The target was the aspartyl/asparaginyl beta-hydroxylase of Sphingorhabdus sp. SMR4y.

Target sequence: MSYDTRAWFIWKDLLMPIMDHATRQYGYRERAYPKSMFARLAAGKVIEPHCDGAGSHLLTHKIHIPLATTPDATFQVAGETFHLPAGHAFEVNNIVEHGAFNRGQTDRIHFIFEMYDASQLSSQAA

Starting antibody Fv, numbered sequentially along each chain: VH: QVQLQESGAELVRPGASVKLSCKASGYIIIIHFVNWVKQRPGQGLEWIGNILAIIGSINYNQKFKDKATLTVDKSSNTAYIQLSSPTSEDSAVYYCTRRSDTTDYWGQGTTLTVSA VL: DIQLTQSPALMSASPGEKVTMTCSASSSLKNIYWYQQKPRSSPKPWIYLTSKLQSGVPARFSGSGSGTSYSLTISSMEAEDAATYYCQQAYNNTATFGGGTKLELK

Co-folded model of the target and the binder:
Amino acid sequence: MSYDTRAWFIWKDLLMPIMDHATRQYGYRERAYPKSMFARLAAGKVIEPHCDGAGSHLLTHKIHIPLATTPDATFQVAGETFHLPAGHAFEVNNIVEHGAFNRGQTDRIHFIFEMYDASQLSSQAA
Amino acid sequence: QVQLQESGAELVRPGASVKLSCKASGYIIIIHFVNWVKQRPGQGLEWIGNILAIIGSINYNQKFKDKATLTVDKSSNTAYIQLSSPTSEDSAVYYCTRRSDTTDYWGQGTTLTVSA
Amino acid sequence: DIQLTQSPALMSASPGEKVTMTCSASSSLKNIYWYQQKPRSSPKPWIYLTSKLQSGVPARFSGSGSGTSYSLTISSMEAEDAATYYCQQAYNNTATFGGGTKLELK
Repeated sequence: MSYDTRAWFIWKDLLMPIMDHATRQYGYRERAYPKSMFARLAAGKVIEPHCDGAGSHLLTHKIHIPLATTPDATFQVAGETFHLPAGHAFEVNNIVEHGAFNRGQTDRIHFIFEMYDASQLSSQAA
Repeated sequence: QVQLQESGAELVRPGASVKLSCKASGYIIIIHFVNWVKQRPGQGLEWIGNILAIIGSINYNQKFKDKATLTVDKSSNTAYIQLSSPTSEDSAVYYCTRRSDTTDYWGQGTTLTVSA
Repeated sequence: DIQLTQSPALMSASPGEKVTMTCSASSSLKNIYWYQQKPRSSPKPWIYLTSKLQSGVPARFSGSGSGTSYSLTISSMEAEDAATYYCQQAYNNTATFGGGTKLELK
């Protein structure tokens, strides 16, 4: 479990440019990042297949940036297994059943954040 | 393309602190581990430690805990190793490396010579 | 700390000979890595996750092992294979190298 209790100060200077770069291809006029975390999956551990919560996940994108990983660290999404290589950003479909497996000898560390088009929500509020 | 460019050869007197650099291009240095490796002339490879700057993780080989200090400057995309109170035993080639999930990227090495 | 002991420290082989070198660990590992280093060059990643060849590594190389015993094999020695080979373990954000095996062309 990772906790970002001091993440706000780090977020402004370090993480915002990374999240902005990783999500530039979406083309949204105003992007918001409501949640972010550093997630560690210890060597030999598993996150059992599950679905994330409903509602807000239909409007948000969940993005993974692997920081430390090996090919023995895999995801399973809707029954399909794959590895997310370090150094890239990936949107993971968290509405369908998904899980993660670390069969490796080292911890897997991902930066995970959510992003949505804030201009759409501003328009709805008006 | 990922590249690690290390600083040039250094000649220092014993006791004169020295700081070696490793500039990354083709990726953001703070989001991946940077490792440092020492190799004395005619000898094998020794892992010194690593740093994952974005989460503040710094790990040292116990042998080097009081000798080496690892830092990263995000604005210049550069990792550093500082060696305190160098002696002739610190004369070596110092490599910086980044481990990806399947391979490593290695700098060309910096030769440090500590004069007698 | 896990110690890695490579054997032999020095060996020679003629072109065409089969070469096998070993890496022994002081406690059980899940995987090991191999590097090739030629004089005046940085080490090159060679074999990862015990048995998987890095891109560009000739098919005559193979890696095997489990637990505390690992090996690198060259099925048929070639002159360009003369180098020093290091094994490495990485566990939980630390690393250890073996002492190396220098392979010379006979």

All structures were computed, and each effect came from comparing predicted interfaces rather than from measurement.

The first round made the heavy-chain change H32Q in CDR-H1. The histidine had rested against target L67 and A86 and hydrogen-bonded to the L67 backbone. In the H32Q variant, predicted recognition of the target was better. The glutamine gave up those contacts and bonded to the backbone of target P66 instead, perhaps because a flexible amide met the backbone more comfortably than a rigid ring. This variant became the parent sequence.

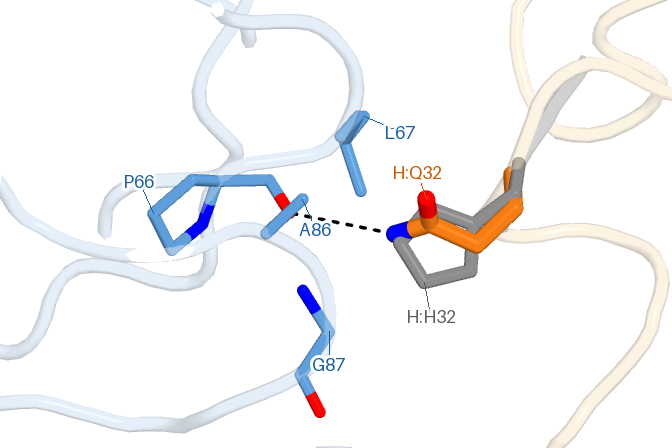
Heavy-chain H32Q near target P66, L67, A86 and G87, with the old side chain in gray, the new one in orange and target residues in blue. Throughout, dashed lines are the polar contacts of just the one model drawn; the description keeps to bonds found in a majority of the models.

Round 2 tried light-chain L29Y in CDR-L1, where the leucine only grazed target Q105. L29Y rendered the binder less potent in the prediction and was dropped. The tyrosine came no more firmly into contact with Q105, while light-chain K30 lost its packing against target G104. The ring may have disturbed the loop without adding anything.

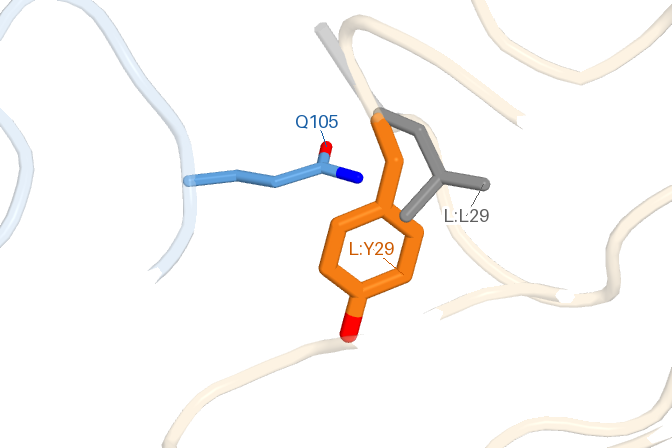
Light-chain L29Y beside target Q105.

Next came light-chain N92S in CDR-L3, at a residue whose backbone hydrogen-bonded to that of target Q105. Carrying N92S, the binder formed a weaker modelled interaction than the parent sequence, which was retained. The backbone bond survived, but light-chain N93 lost a hydrogen bond to target D107 and heavy-chain I31 lost contact with target L67. The cost therefore seemed indirect.

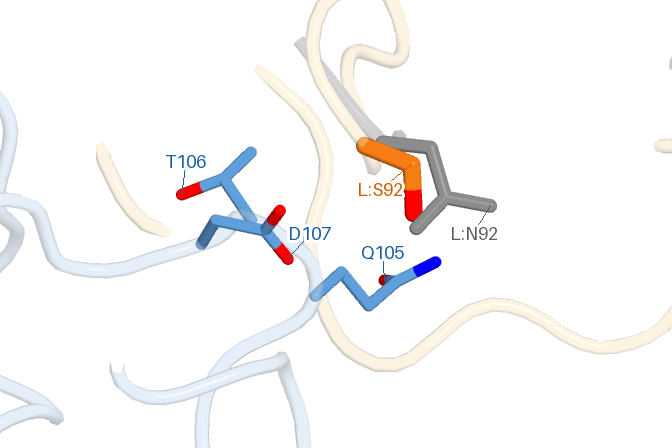
Light-chain N92S with target Q105, T106 and D107.

Round 4 introduced heavy-chain D101K in CDR-H3. The aspartate lay against target T69, T70, H83 and P85, with hydrogen bonds to H83 and the A86 backbone. Relative to the parent sequence, D101K was predicted to bind far worse and was discarded. The variant could not be placed reliably on the target. A long, positive side chain that cannot accept hydrogen bonds was probably a poor substitute for the compact carboxylate.

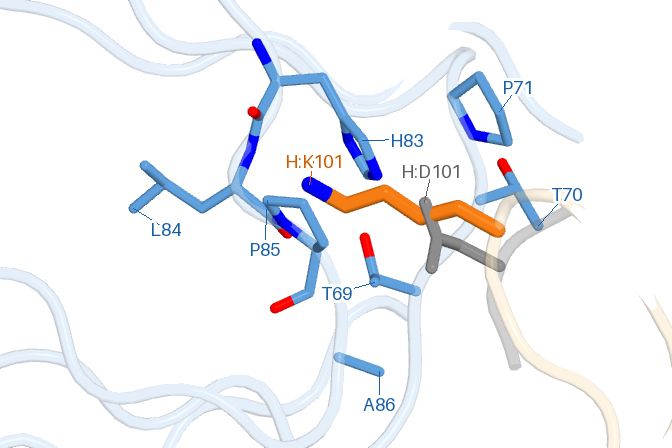
Heavy-chain D101K, overlaid on the earlier design's pose, with target T69 to P71 and H83 to A86.

Heavy-chain R98T, also in CDR-H3, replaced an arginine that just brushed target A86. Once R98T was introduced, the computed interaction weakened sharply, and the change was rejected. No dependable binding mode emerged. So light a contact did not explain the loss, although an arginine at the base of this loop may help to hold its shape.

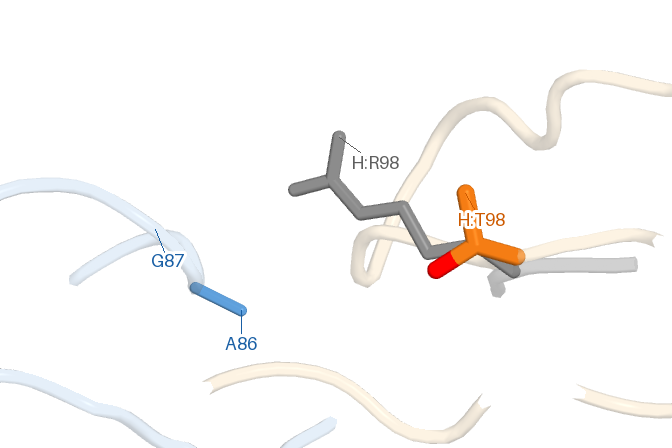
Heavy-chain R98T near target A86 and G87.

Round 6 combined heavy-chain S57E in CDR-H2 with light-chain N92S. S57 had no lasting contact with the target, and N92 had its backbone bond to target Q105. Carrying both changes, the modelled complex appeared more stable, and the pair entered the parent sequence. E57 formed a salt bridge with target R40, and S92 kept the backbone bond. Light-chain L29 settled against Q105, while light-chain K30 left target G104. Because N92S alone had been unfavorable in the same background, the new charge pair was the likely source of the gain.

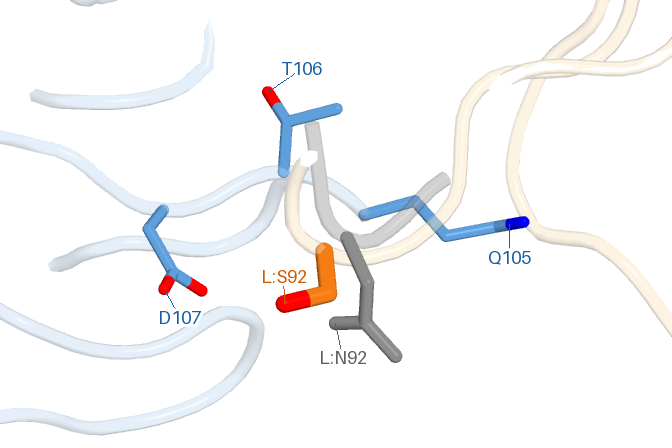
Light-chain N92S, one of this round's two changes, with target Q105, T106 and D107.

Heavy-chain F33K was then paired with light-chain L49A in CDR-L2. The phenylalanine had packed against target A68 and I109, and the leucine against target P71. In this variant, predicted recognition was poorer, so neither change was kept. K33 merely skimmed target L67 and A68, and A49 had no persistent contact. Both changes removed nonpolar packing, and either could have been responsible.

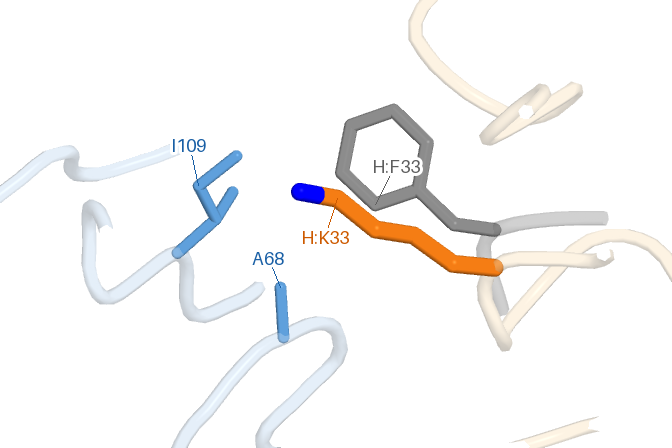
Heavy-chain F33K with target A68 and I109.

Round 8 tested heavy-chain D101E with light-chain A90E. D101 held its bonds to target H83 and A86, and the backbone of A90 bonded to target Q105. The pair rendered the binder less potent by prediction and was set aside. All of those hydrogen bonds remained, although E101 now packed against target P71 in place of H83. The longer acid may have fitted less well, or the added charge at light-chain 90 may have been unwelcome.

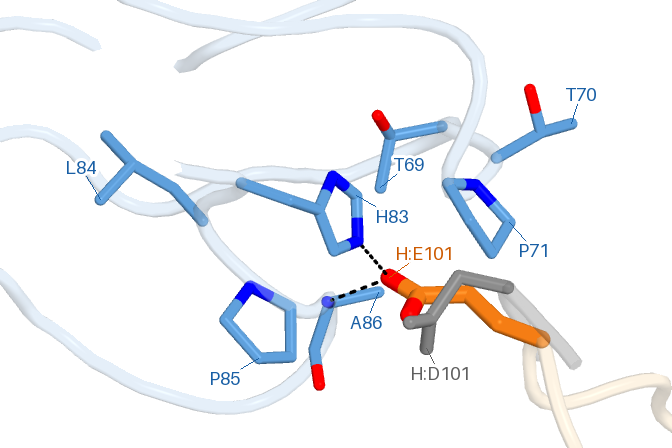
Heavy-chain D101E with target T69 to P71 and H83 to A86.

Round 9 put heavy-chain D101Y together with light-chain L29V, replacing the aspartate bonded to target H83 and A86 and the leucine lying against target Q105. With these changes, the binder's predicted interaction was far weaker than that of the parent sequence, which stayed in place. The model found no convincing arrangement for the complex. Losing the carboxylate was a plausible cause, given D101K, but L29V could have contributed.

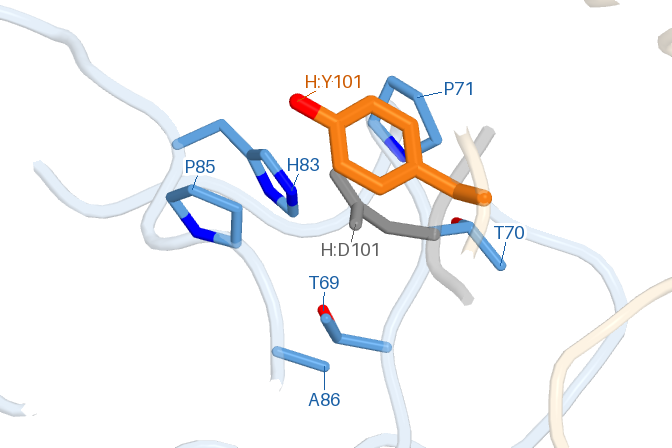
Heavy-chain D101Y with target T69, T70, P71, H83, P85 and A86.

The next round changed both third CDRs, through heavy-chain S100G and light-chain Y91R. The serine was in slight contact with target T69, and the tyrosine packed against target Q105. Relative to the parent sequence, the variant was expected to bind about the same and was not adopted. G100 still grazed T69, while R91 only brushed Q105 and target T106. Light-chain L29 and A90 lost their Q105 contacts, and heavy-chain D101 its packing on target H83. A new bond from light-chain N93 to the target D107 backbone may have offset these losses.

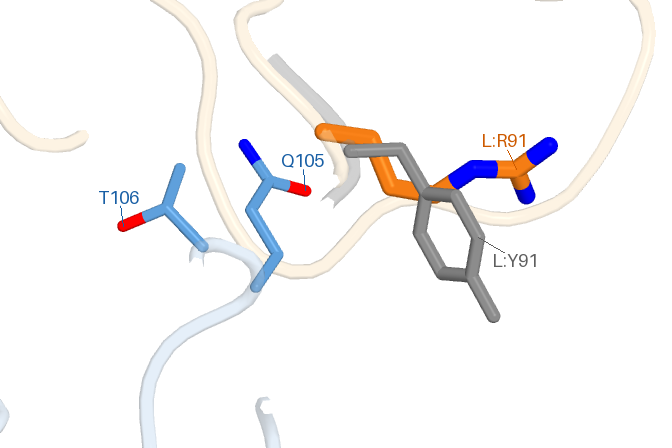
Light-chain Y91R with target Q105 and T106.

Round 11 made heavy-chain I54V in CDR-H2 and light-chain L29F. The isoleucine sat against target L15, I18 and F38, and the leucine against target Q105. Once both were introduced, the modelled interaction weakened, and they went no further. V54 touched target L14 and F38 but no longer L15 or I18. F29 stayed on Q105, but light-chain Y91 lost its packing there. Poorer filling of the hydrophobic patch and crowding near Q105 were both possible explanations.

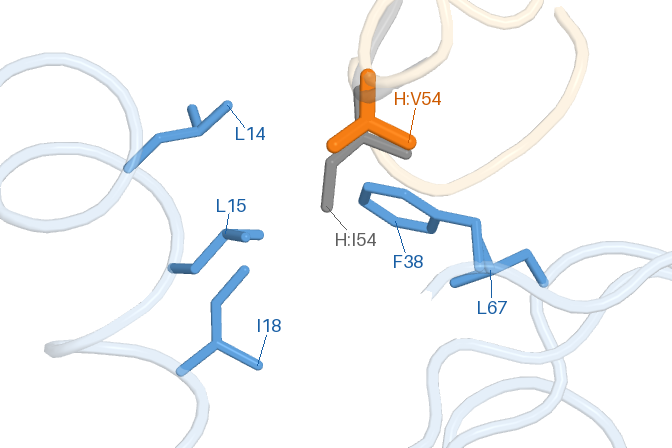
Heavy-chain I54V with target L14, L15, I18, F38 and L67.

Light-chain S92G removed the side chain from a residue bonded, backbone to backbone, with target Q105. Carrying S92G, the computed complex appeared about as stable as before, and the serine stayed. The glycine kept that bond and added another to the target D107 backbone, without evident benefit. Asparagine, serine and glycine had all supported the Q105 bond, as expected for a main-chain contact.

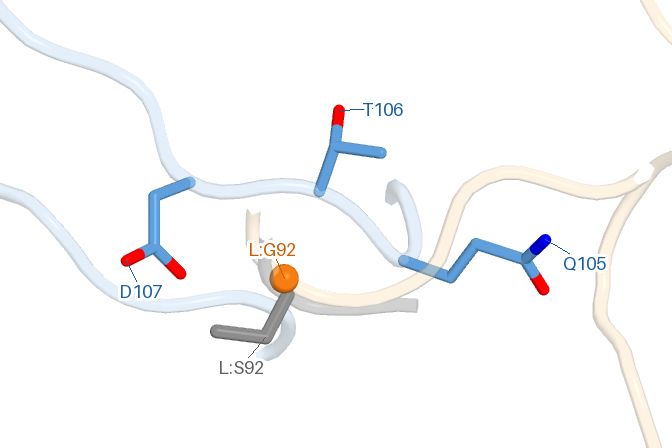
Light-chain S92G with target Q105, T106 and D107.

Round 13 joined heavy-chain E57K to light-chain L29Y. The glutamate formed the salt bridge with target R40, and the leucine rested on target Q105. In this variant, predicted recognition was far poorer, and both changes were discarded. No trustworthy pose was obtained. A lysine facing R40 would turn attraction into repulsion, but L29Y had already been unfavorable alone, so the loss could not be assigned to one change.

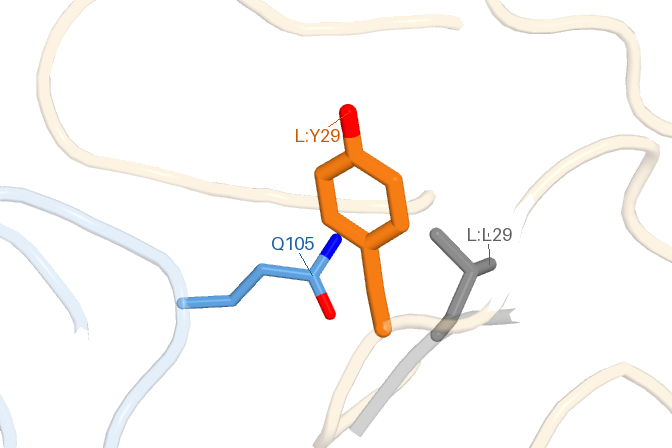
Light-chain L29Y, overlaid on the earlier design's pose, beside target Q105.

Heavy-chain T102I was tried with light-chain L29R, at residues that packed against target P71 and Q105, respectively. The pair left the binder's predicted potency essentially unchanged and was not carried forward. I102 remained on P71, R29 made only glancing contact with Q105, and heavy-chain I54 picked up target L14. Threonine and isoleucine share a branched shape, which may explain why either could sit against the proline.

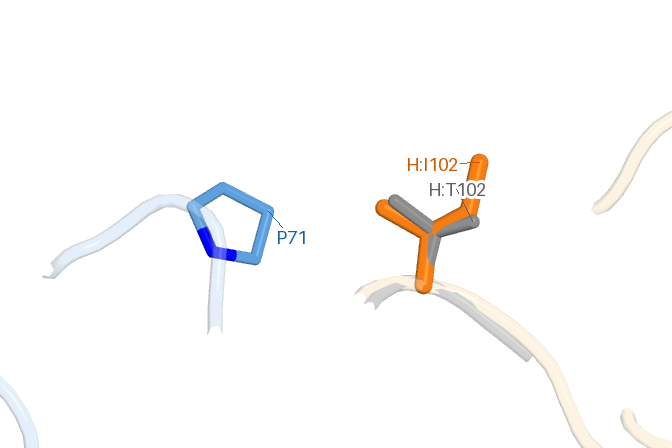
Heavy-chain T102I beside target P71.

Round 15 made heavy-chain L52T in CDR-H2, where the leucine packed against target L67. Carrying L52T, the binder formed a much weaker computed interaction than the parent sequence, so the leucine was kept. The variant had no well-defined position on the target. A shorter, polar threonine probably could not cover this nonpolar surface.

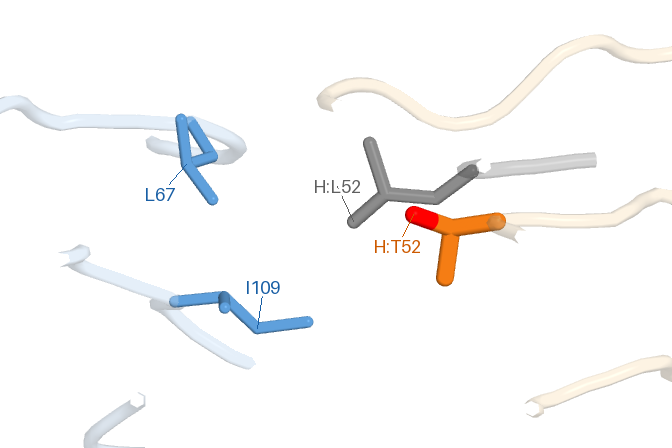
Heavy-chain L52T with target L67 and I109.

Heavy-chain I28N and I31L were introduced together in CDR-H1. I28 had no consistent target contact, whereas I31 lay against target L67. Relative to the parent sequence, the variant was predicted to bind better, and it became the new parent sequence. L31 reached target I18 as well as L67, and N28 lightly touched I18, although light-chain L29 lost its packing on target Q105. Leucine's shape may have suited the patch, and asparagine may have suited an exposed position, but neither was tested alone.

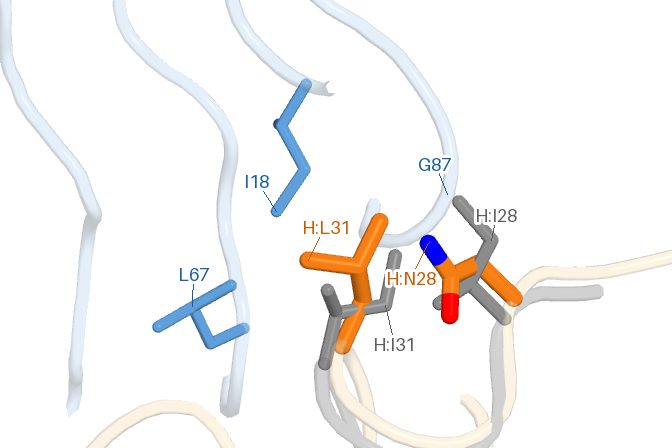
Heavy-chain I31L and I28N with target I18, L67 and G87.

Round 17 combined heavy-chain T103P with light-chain N93T. T103 made no regular contact with the target, and N93 grazed target R40 and D107. Once these were introduced, the predicted interaction persisted largely unaltered, and the parent sequence was retained. P103 also stayed clear of the target, while T93 packed against D107. Light-chain S92 gained a backbone bond to D107, light-chain L29 returned to target Q105, and heavy-chain I54 met target L14. Why these additions brought no gain was unclear.

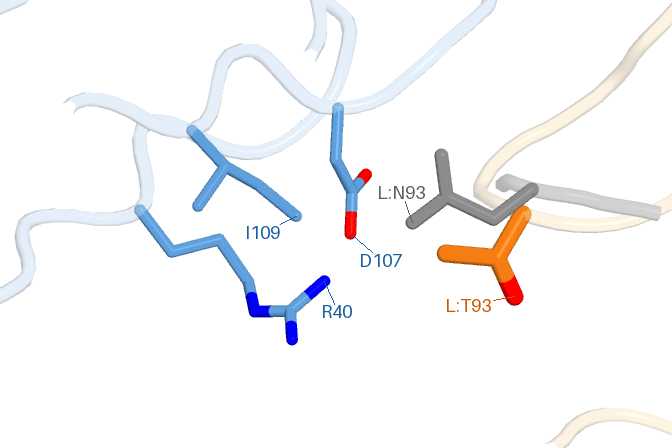
Light-chain N93T with target R40, D107 and I109.

The best design overall came from round 16 and carried heavy-chain I28N, I31L, H32Q and S57E with light-chain N92S. It was predicted to bind far better than the starting antibody, through a confidently modelled interface.

Final sequence: VH: QVQLQESGAELVRPGASVKLSCKASGYNIILQFVNWVKQRPGQGLEWIGNILAIIGEINYNQKFKDKATLTVDKSSNTAYIQLSSPTSEDSAVYYCTRRSDTTDYWGQGTTLTVSA VL: DIQLTQSPALMSASPGEKVTMTCSASSSLKNIYWYQQKPRSSPKPWIYLTSKLQSGVPARFSGSGSGTSYSLTISSMEAEDAATYYCQQAYSNTATFGGGTKLELK

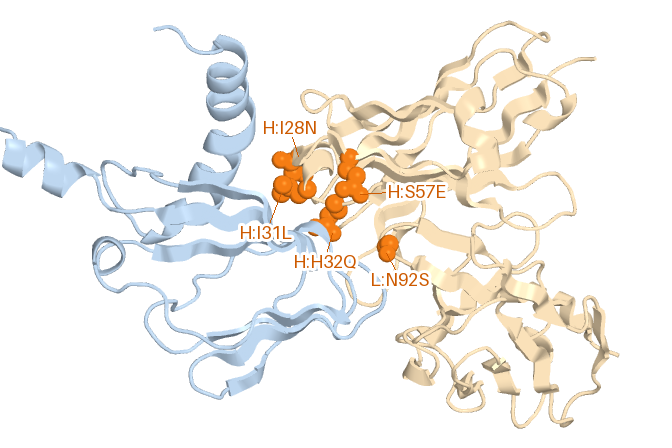
The final complex, with the target in pale blue, the binder in pale orange and side chains that differ from the start as orange spheres.

The predictions favored a binder that covered the target's nonpolar surface (L14, L15, I18, F38, L67, A68 and I109) with sizeable hydrophobic side chains, here heavy-chain I30, L31, F33, L52, I54 and I55. They also favored acids at two sites: heavy-chain E57 opposite target R40, and a short aspartate at heavy-chain 101 bonding to target H83 and the A86 backbone. Glutamine was preferred to histidine at heavy-chain 32, and R98 on that chain mattered despite scant contact. On the light chain, L49 covered target P71, Y91 lay against target Q105, and the backbones of K30, N31, A90 and S92 held Q105, making loop shape the likely requirement there.

The predictions argued against shrinking the hydrophobic residues or making them polar, replacing either acid with lysine, and placing an aromatic ring at light-chain 29, although several of these changes were tested only in pairs. Extra contacts around target D107 brought no predicted improvement.